Researcher: The target is primosomal replication protein N from Derxia, possibly just one domain of it, and the binder is a nanobody.

Target sequence: MTRESTATAQAPSNTVVLAAQIVERGQVRYTPAGVPVLELRLGHASQCIEAGAPRQVAFEAAAVALGPMALRADAAPAGCTLRFEGFLAQKSLKSKTLVIHITNISAPVADT

Starting nanobody: EVQLVESGGGLVQAGGSLRLSCVASGITVSTRFMAWYRQPPGNERDWVATIYRSYIEYADSVKGRFTVSRDNAKNTLYLQMNSLEPEDTATYYCWDFQNNIWGQGTLVTVSS

Structure prediction before any mutation:
């Protein structure tokens, strides 16, 4: 490794991509700084391959959106499948519960 | 600037068929993630079907009876509804994901 290669720091990845429906949505609230916040529950169902075999997977996950994404998630209708991107973080400093912080909402499949 | 106009609703006997149209302007339906929703009297909007290029998904309650399609030359999204039941009575809306725009809706009444 050269000095130039070591001068560029690489952050560890923390990325979630999930096809899901909005199954429950709270109300938009605002931080003291005026940032909108929206809490959601996302429902997911799929078939995954694990150890070479199919596995049915279904769950609900807690999610949150901040800023413009909160307004986007508030306007999105429930029921249809959407693609959510984001990262995982603890619900609070005292909680072991993970929450998806939504950073993008898009169509559930890539354009083919 | 984007507008969606639904039409084709009306009164139909149970077991009958009806085709709804959604004429779009300001967008090209062939390239957009779009959906049909319905709002039964006194209830919330329920998802019916999604179309995005070759991706099509239906709500369980309408699978096998409803078909979504489009005519790119007319920039129109269709919902073909067969084997209609009284529970299908609702105002039907088309929706454009990218702009979060709804049409005015078209009323479908299914009598027994």
């Amino acid at each position: 490794m050269t000095r130039e290669s070591t001068a560029t720091a690489q952050a560890p990845s923390n990325t979630v991509v999930l096809a899901a429906q909005i199954v429950e949505r709270g109300q938009v609230r605002y931080t003291p700084a005026g940032v909108p916040v929206l809490e959601l529950r996302l429902g997911h169902a799929s078939q995954c391959i694990e150890a070479g075999a199919p596995r049915q997977v279904a769950f609900e996950a807690a999610a949150v959106a901040l800023g413009p994404m909160a307004l986007r998630a508030d306007a999105a209708p429930a029921g249809c499948t959407l693609r959510f991107e984001g990262f995982l973080a603890q619900k609070s400093l005292k909680s072991k519960t993970l929450v998806i912080h939504i950073t993008n909402i898009s169509a559930p499949v890539a354009d083919t | 600037e984007v507008q969606l106009v639904e039409s084709g609703g009306g009164l139909v006997q149970a077991g009958g068929s009806l085709r709804l149209s959604c004429v779009a302007s300001g967008i090209t339906v062939s390239t957009r993630f779009m959906a049909w929703y319905r709002q039964p009297p006194g209830n919330e909007r329920d998802w019916v079907a999604t179309i995005y290029r070759s991706y099509i998904e239906y709500a369980d309650s309408v699978k096998g009876r409803f078909t979504v399609s489009r005519d790119n030359a007319k920039n129109t999204l269709y919902l073909q509804m067969n084997s209609l039941e009284p529970e299908d009575t609702a105002t039907y809306y088309c929706w454009d994901f990218q702009n979060n725009i709804w049409g005015q809706g078209t009323l479908v009444t299914v009598s027994s």

What is the site like?

Modeller: It is largely nonpolar, running from a target helix bearing Arg72 and Ala75, through the loop from Ala76 to Thr81, to Leu82 and Ile105 on strands and the stretch after Ile105. Every structure and effect here is predicted, and none is measured. Numbering is sequential along each chain, with no antibody scheme.

Researcher: How does the starting nanobody sit there?

Modeller: Its framework residues Tyr37, Trp47 and Trp102, with Trp95 of CDR3, cover the target loop around Pro77 and Cys80. Its Phe33 and Phe97 meet target Leu82, while CDR2 reaches target Thr81 and the stretch from Ala107 to Asp111. This design is the first reference, meaning the best so far, and each mutant is built from and compared with the current reference.

Researcher: What do the binder replacements R53K, S54D and N100L do?

Modeller: Predicted binding is reduced. In CDR2, Arg53 forms a salt bridge with target Asp111 and Ser54 grazes target Thr112, but neither new residue holds a steady contact. In CDR3, Leu100 settles against target Ala75, which Asn100 only brushes. Elsewhere contacts shift both ways, with binder Phe97 trading target Leu82 for Ala76. Losing the salt bridge and adding an acid nearby may outweigh the gains.

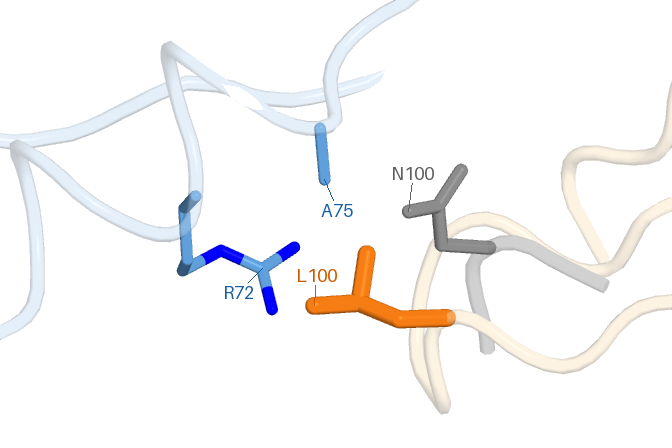
N100L near target Arg72 and Ala75, with the old side chain gray, the new one orange and target residues blue. Throughout, dashed lines are the polar contacts of just the one model drawn; the text goes by what most predictions agree on, which may be fewer bonds.

Researcher: And F33L, Y55E and N100L?

Modeller: The modelled interaction gets much weaker. Phe33 in CDR1 normally lies against target Leu82, Ala107 and Pro108, and Tyr55 in CDR2 against target Pro108 and Val109. The mutant cannot be placed reliably, so its contacts are unknown. A smaller side chain and a charged one plausibly cover this nonpolar patch poorly.

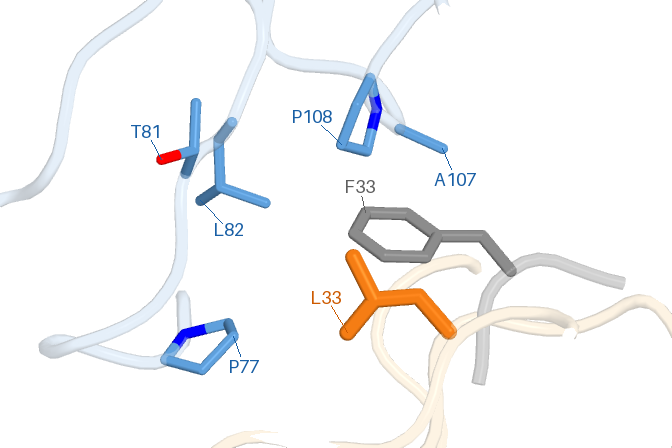
F33L with target Leu82, Ala107 and Pro108.

Researcher: What about Y52H with F97L?

Modeller: That mutant ranks far lower, with no dependable binding arrangement. In the reference, Tyr52 of CDR2 contacts target Ala107 and Val109, and Phe97 of CDR3 contacts target Leu82, Ile105 and Ser106. Both replacements are smaller, and histidine is more polar, but their effects cannot be separated.

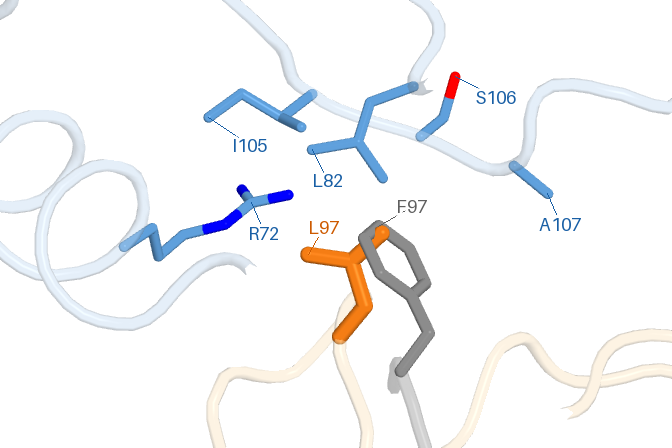
F97L with target Leu82, Ile105 and Ser106.

Researcher: How do Y52L, Y55R and F97Y fare?

Modeller: They are predicted to diminish binding greatly, leaving the docking uncertain. The binder loses both CDR2 rings along target Ala107 to Val109, gains a charge there, and brings a hydroxyl toward target Leu82 and Ile105. Any of these could upset a nonpolar fit.

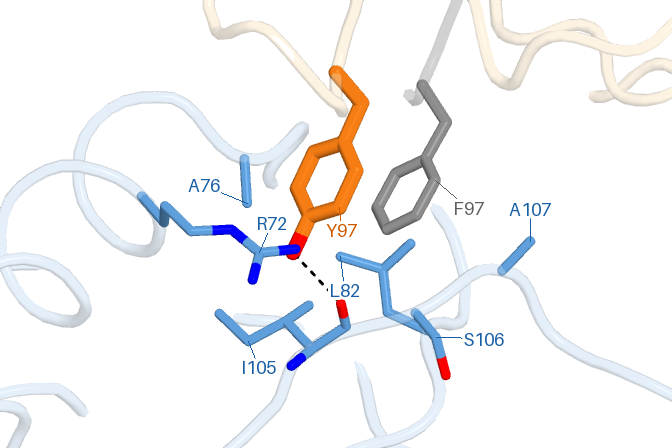
F97Y with target Leu82, Ile105 and Ser106.

Researcher: Suppose the replacements are Y52G, Y55F and F97M.

Modeller: Predicted binding is sharply reduced, and no trustworthy complex emerges. Glycine removes the side chain that meets target Ala107 and Val109, and it loosens the backbone. That looks more disruptive than dropping a hydroxyl at binder position 55 or putting flexible methionine by target Leu82, though this is an inference.

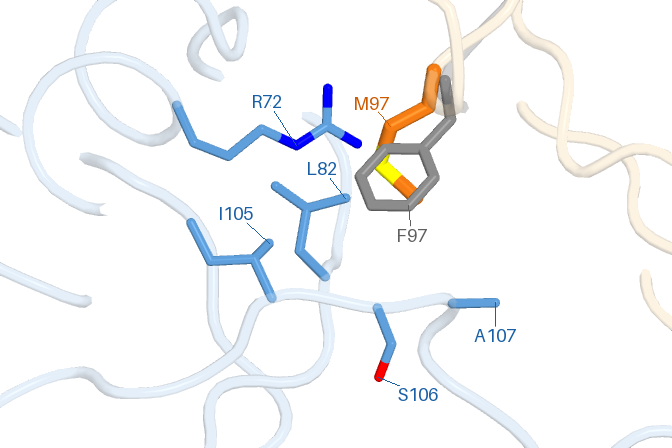
F97M laid onto the earlier design's pose, with target Leu82, Ile105 and Ser106.

Researcher: What happens with R32N, E57V and F97L?

Modeller: This mutant ranks much lower and has no reliable placement. Arg32 in CDR1 has no steady target contact to lose, but Glu57 in CDR2 makes a hydrogen bond to target Thr81 that a valine side chain cannot. That loss may matter, although the ring beside target Leu82 changes too.

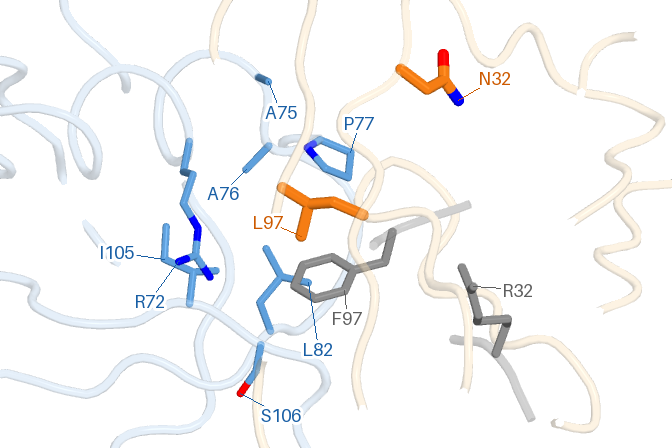
F97L and R32N with target Arg72, Leu82, Ile105 and Ser106.

Researcher: And T50S with Y55W?

Modeller: The modelled interaction gets stronger, and this mutant becomes the reference. In CDR2, Ser50 only skims target Cys80, as threonine does, and Trp55 rests on the same target Pro108 and Val109 as tyrosine. The contacts alone do not explain the gain. Tryptophan's broader ring may cover the proline better, but neither replacement appears alone.

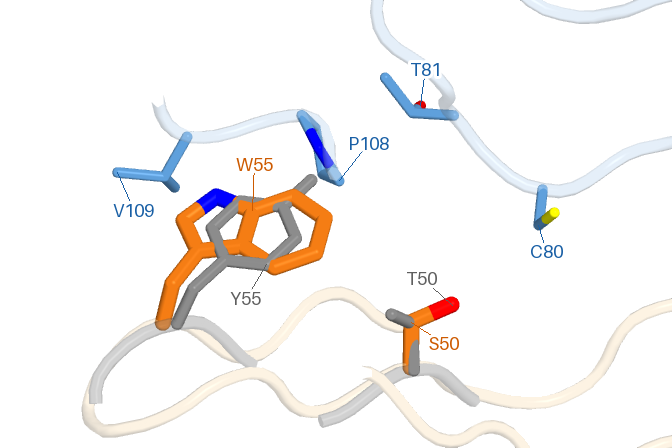
Y55W and T50S with target Cys80, Pro108 and Val109.

Researcher: What do Y52F, F97L and N100M do?

Modeller: Predicted binding is improved, so all three carry forward into a new reference. Met100 lies along target Arg72, Ala75 and Ala76, where asparagine merely brushes Ala75. Leu97 keeps target Leu82 and Ser106 and exchanges Ile105 for Ala107, and the backbones of binder Leu97 and Gln98 now hydrogen-bond to target Arg72. Binder Tyr37 gains a hydrogen bond to the backbone of target Cys80, while binder Trp95 leaves that residue.

Phe52 keeps target Ala107 but gives up Val109 and the hydrogen bond that tyrosine makes to Asp111 in the previous reference. A closer fit of CDR3 against the helix seems to repay this. Since F97L also appears in mutants that rank far lower, its value probably depends on its neighbours.

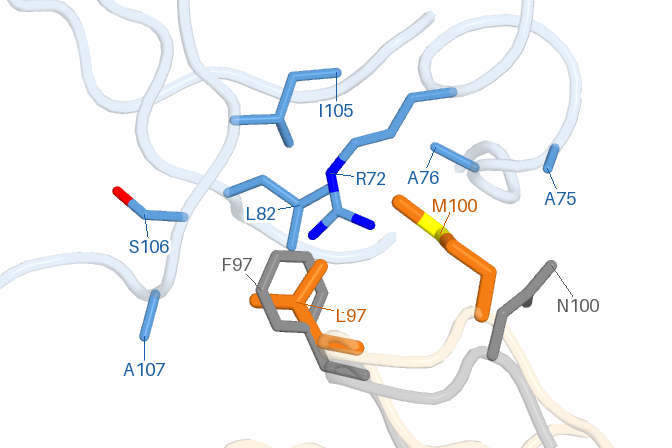
F97L and N100M with target Arg72, Ala75, Ala76 and Leu82.

Researcher: What about F33I with F52Y?

Modeller: That pair ranks far lower, with the complex unresolved. Tyrosine at binder position 52, by target Ala107, is tolerated in earlier references, so suspicion falls on Ile33. Its branched side chain may not match the flat ring across target Leu82, Ala107 and Pro108.

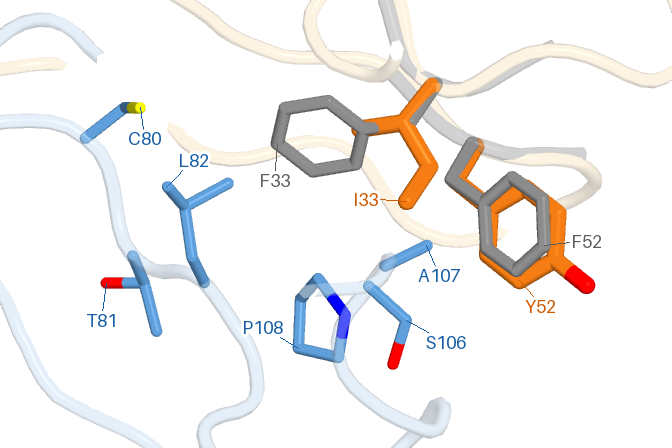
F33I and F52Y laid onto the earlier design's pose, with target Leu82, Ala107 and Pro108.

Researcher: How do W55F and E57G compare?

Modeller: The modelled interaction gets far weaker. Trp55 sits against target Pro108, whereas Phe55 just grazes Val109. Gly57 makes no lasting contact, so the hydrogen bond to target Thr81 is gone. CDR2 appears to lose its hold at both positions, with each one's share unclear.

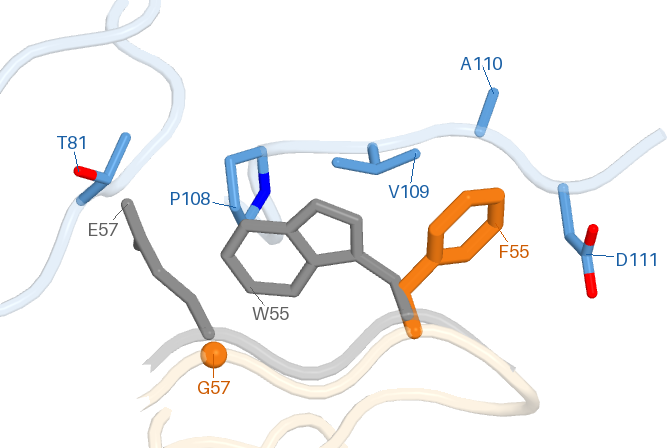
W55F and E57G with target Thr81, Pro108 and Val109.

Researcher: And F33W with F52L?

Modeller: These are predicted to diminish binding greatly, and the mutant finds no convincing position. Both original phenylalanines meet target Ala107. Tryptophan may crowd the space between target Leu82 and Pro108, while leucine may leave a gap beside it.

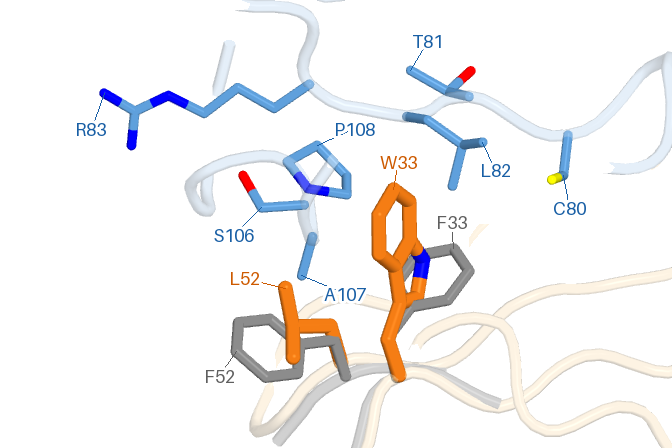
F33W and F52L laid onto the earlier design's pose, with target Leu82, Ala107 and Pro108.

Researcher: What follows from F52G, W95Y and L97F?

Modeller: Predicted binding is heavily reduced, with no dependable structure to inspect. The binder loses its ring at target Ala107, shrinks the one spanning target Pro77 and Leu82, and alters the residue whose backbone bonds to target Arg72. Earlier references accommodate Phe97, so the other replacements are likelier causes.

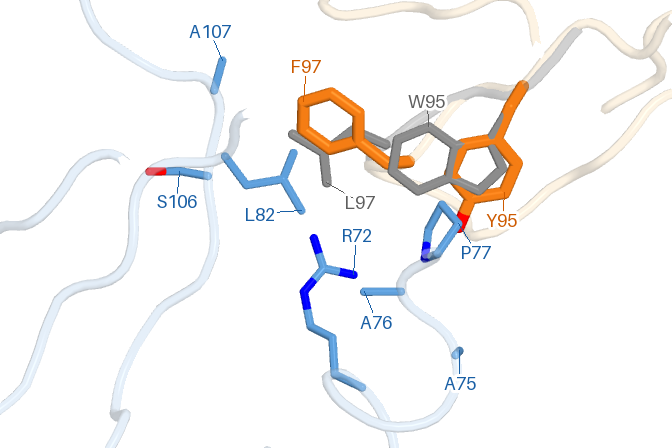
L97F and W95Y laid onto the earlier design's pose, with target Arg72, Pro77 and Leu82.

Researcher: What about L97D and M100Q?

Modeller: The mutant ranks much lower, and its placement is uncertain. Aspartate might seem a partner for target Arg72, but Leu97 bonds to it through the backbone while its side chain meets target Leu82, Ser106 and Ala107. Burying a charge there is probably costly, and glutamine is more polar than methionine against target Ala75 and Ala76.

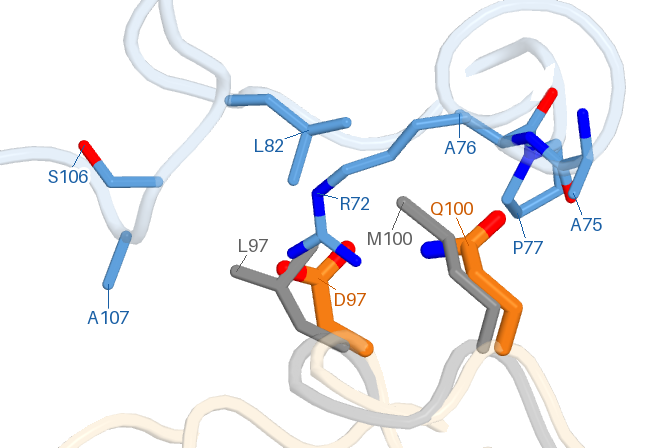
L97D and M100Q laid onto the earlier design's pose, with target Arg72, Ala75 and Leu82.

Researcher: And W55Y, L97F and M100A?

Modeller: The modelled interaction gets weaker. Tyr55 touches target Val109 as well as Pro108, and Phe97 returns to target Leu82, Ile105 and Ser106. Ala100 scarcely reaches target Ala75, and the backbone bonds from binder positions 97 and 98 to target Arg72 disappear. This supports the idea that the fit against the helix matters, though the tryptophan is lost too.

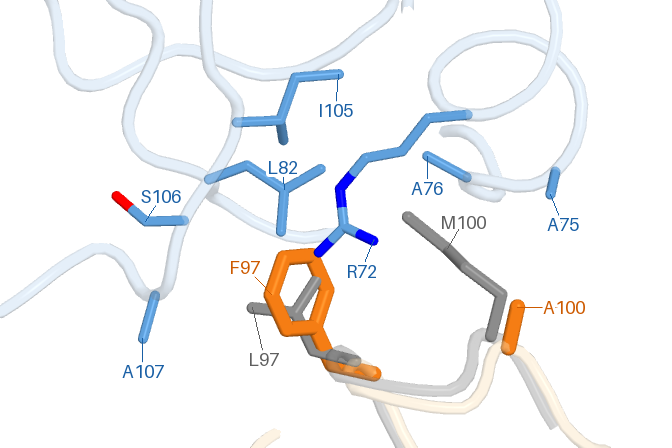
L97F and M100A with target Arg72, Ala75, Leu82 and Ile105.

Researcher: How do F33P, F52I and E57D fare?

Modeller: They rank far lower, without a credible docking. The binder loses both rings around target Ala107, and proline constrains the CDR1 backbone. Aspartate keeps the charge of Glu57 but may be too short to reach target Thr81.

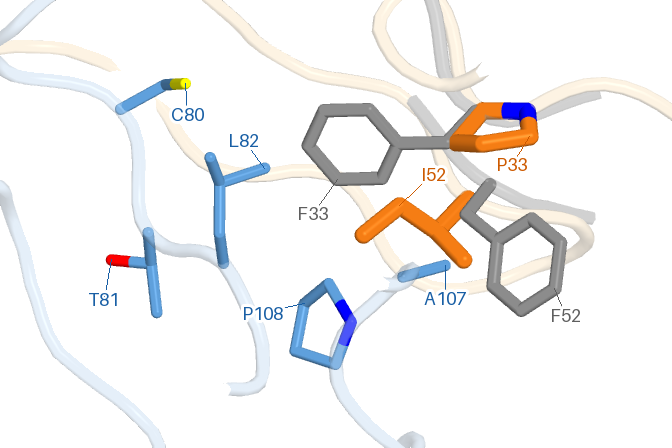
F52I and F33P laid onto the earlier design's pose, with target Leu82, Ala107 and Pro108.

Researcher: What do W95I and M100G do?

Modeller: Predicted binding is greatly reduced, and the new contacts cannot be established. Isoleucine offers less surface than Trp95 to target Pro77 and Leu82, and glycine has nothing to lay along target Arg72, Ala75 and Ala76. CDR3 probably loses support on both sides.

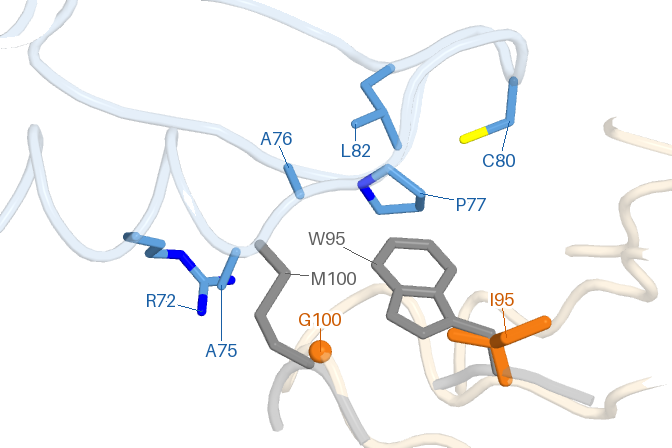
M100G and W95I laid onto the earlier design's pose, with target Arg72, Ala75, Pro77 and Leu82.

Researcher: Which design ranks highest overall?

Modeller: The one carrying T50S, Y52F, Y55W, F97L and N100M. It ranks far higher than the start, and its interface is predicted with confidence.

Its sequence: EVQLVESGGGLVQAGGSLRLSCVASGITVSTRFMAWYRQPPGNERDWVASIFRSWIEYADSVKGRFTVSRDNAKNTLYLQMNSLEPEDTATYYCWDLQNMIWGQGTLVTVSS

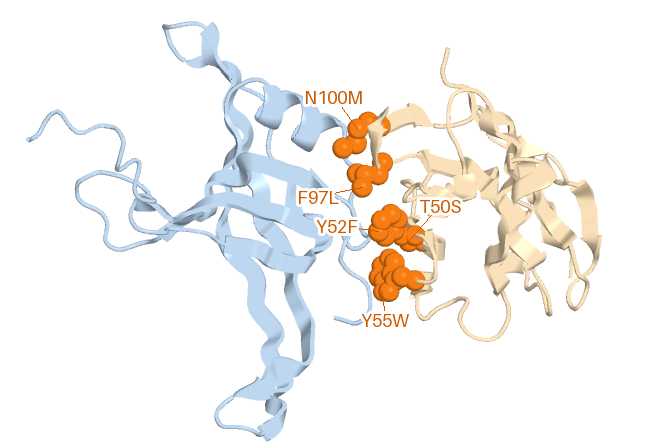
The whole final complex, with the target pale blue, the binder pale orange and side chains that differ from the start as orange spheres.

Researcher: What does this target want from a binder?

Modeller: The predictions favor broad nonpolar coverage held by hydrogen bonds. Binder Tyr37, Trp47, Trp95 and Trp102 surround the target loop from Pro77 to Cys80, though of these only Trp95 is varied. Binder Phe33, Phe52 and Trp55 supply rings for target Leu82, Ala107 and Pro108, and binder Glu57 has the length and polarity to reach target Thr81. In CDR3, the favored pairing is leucine at 97 with a long, nonpolar methionine at 100, which covers the helix while the binder backbone bonds to target Arg72.

The predictions disfavor mutants that change Phe33 or Trp95, remove the ring at binder position 52, put a charge at 55 or 97, replace Glu57, or trim Met100. Every replacement comes with others, so these preferences are inferred from combinations.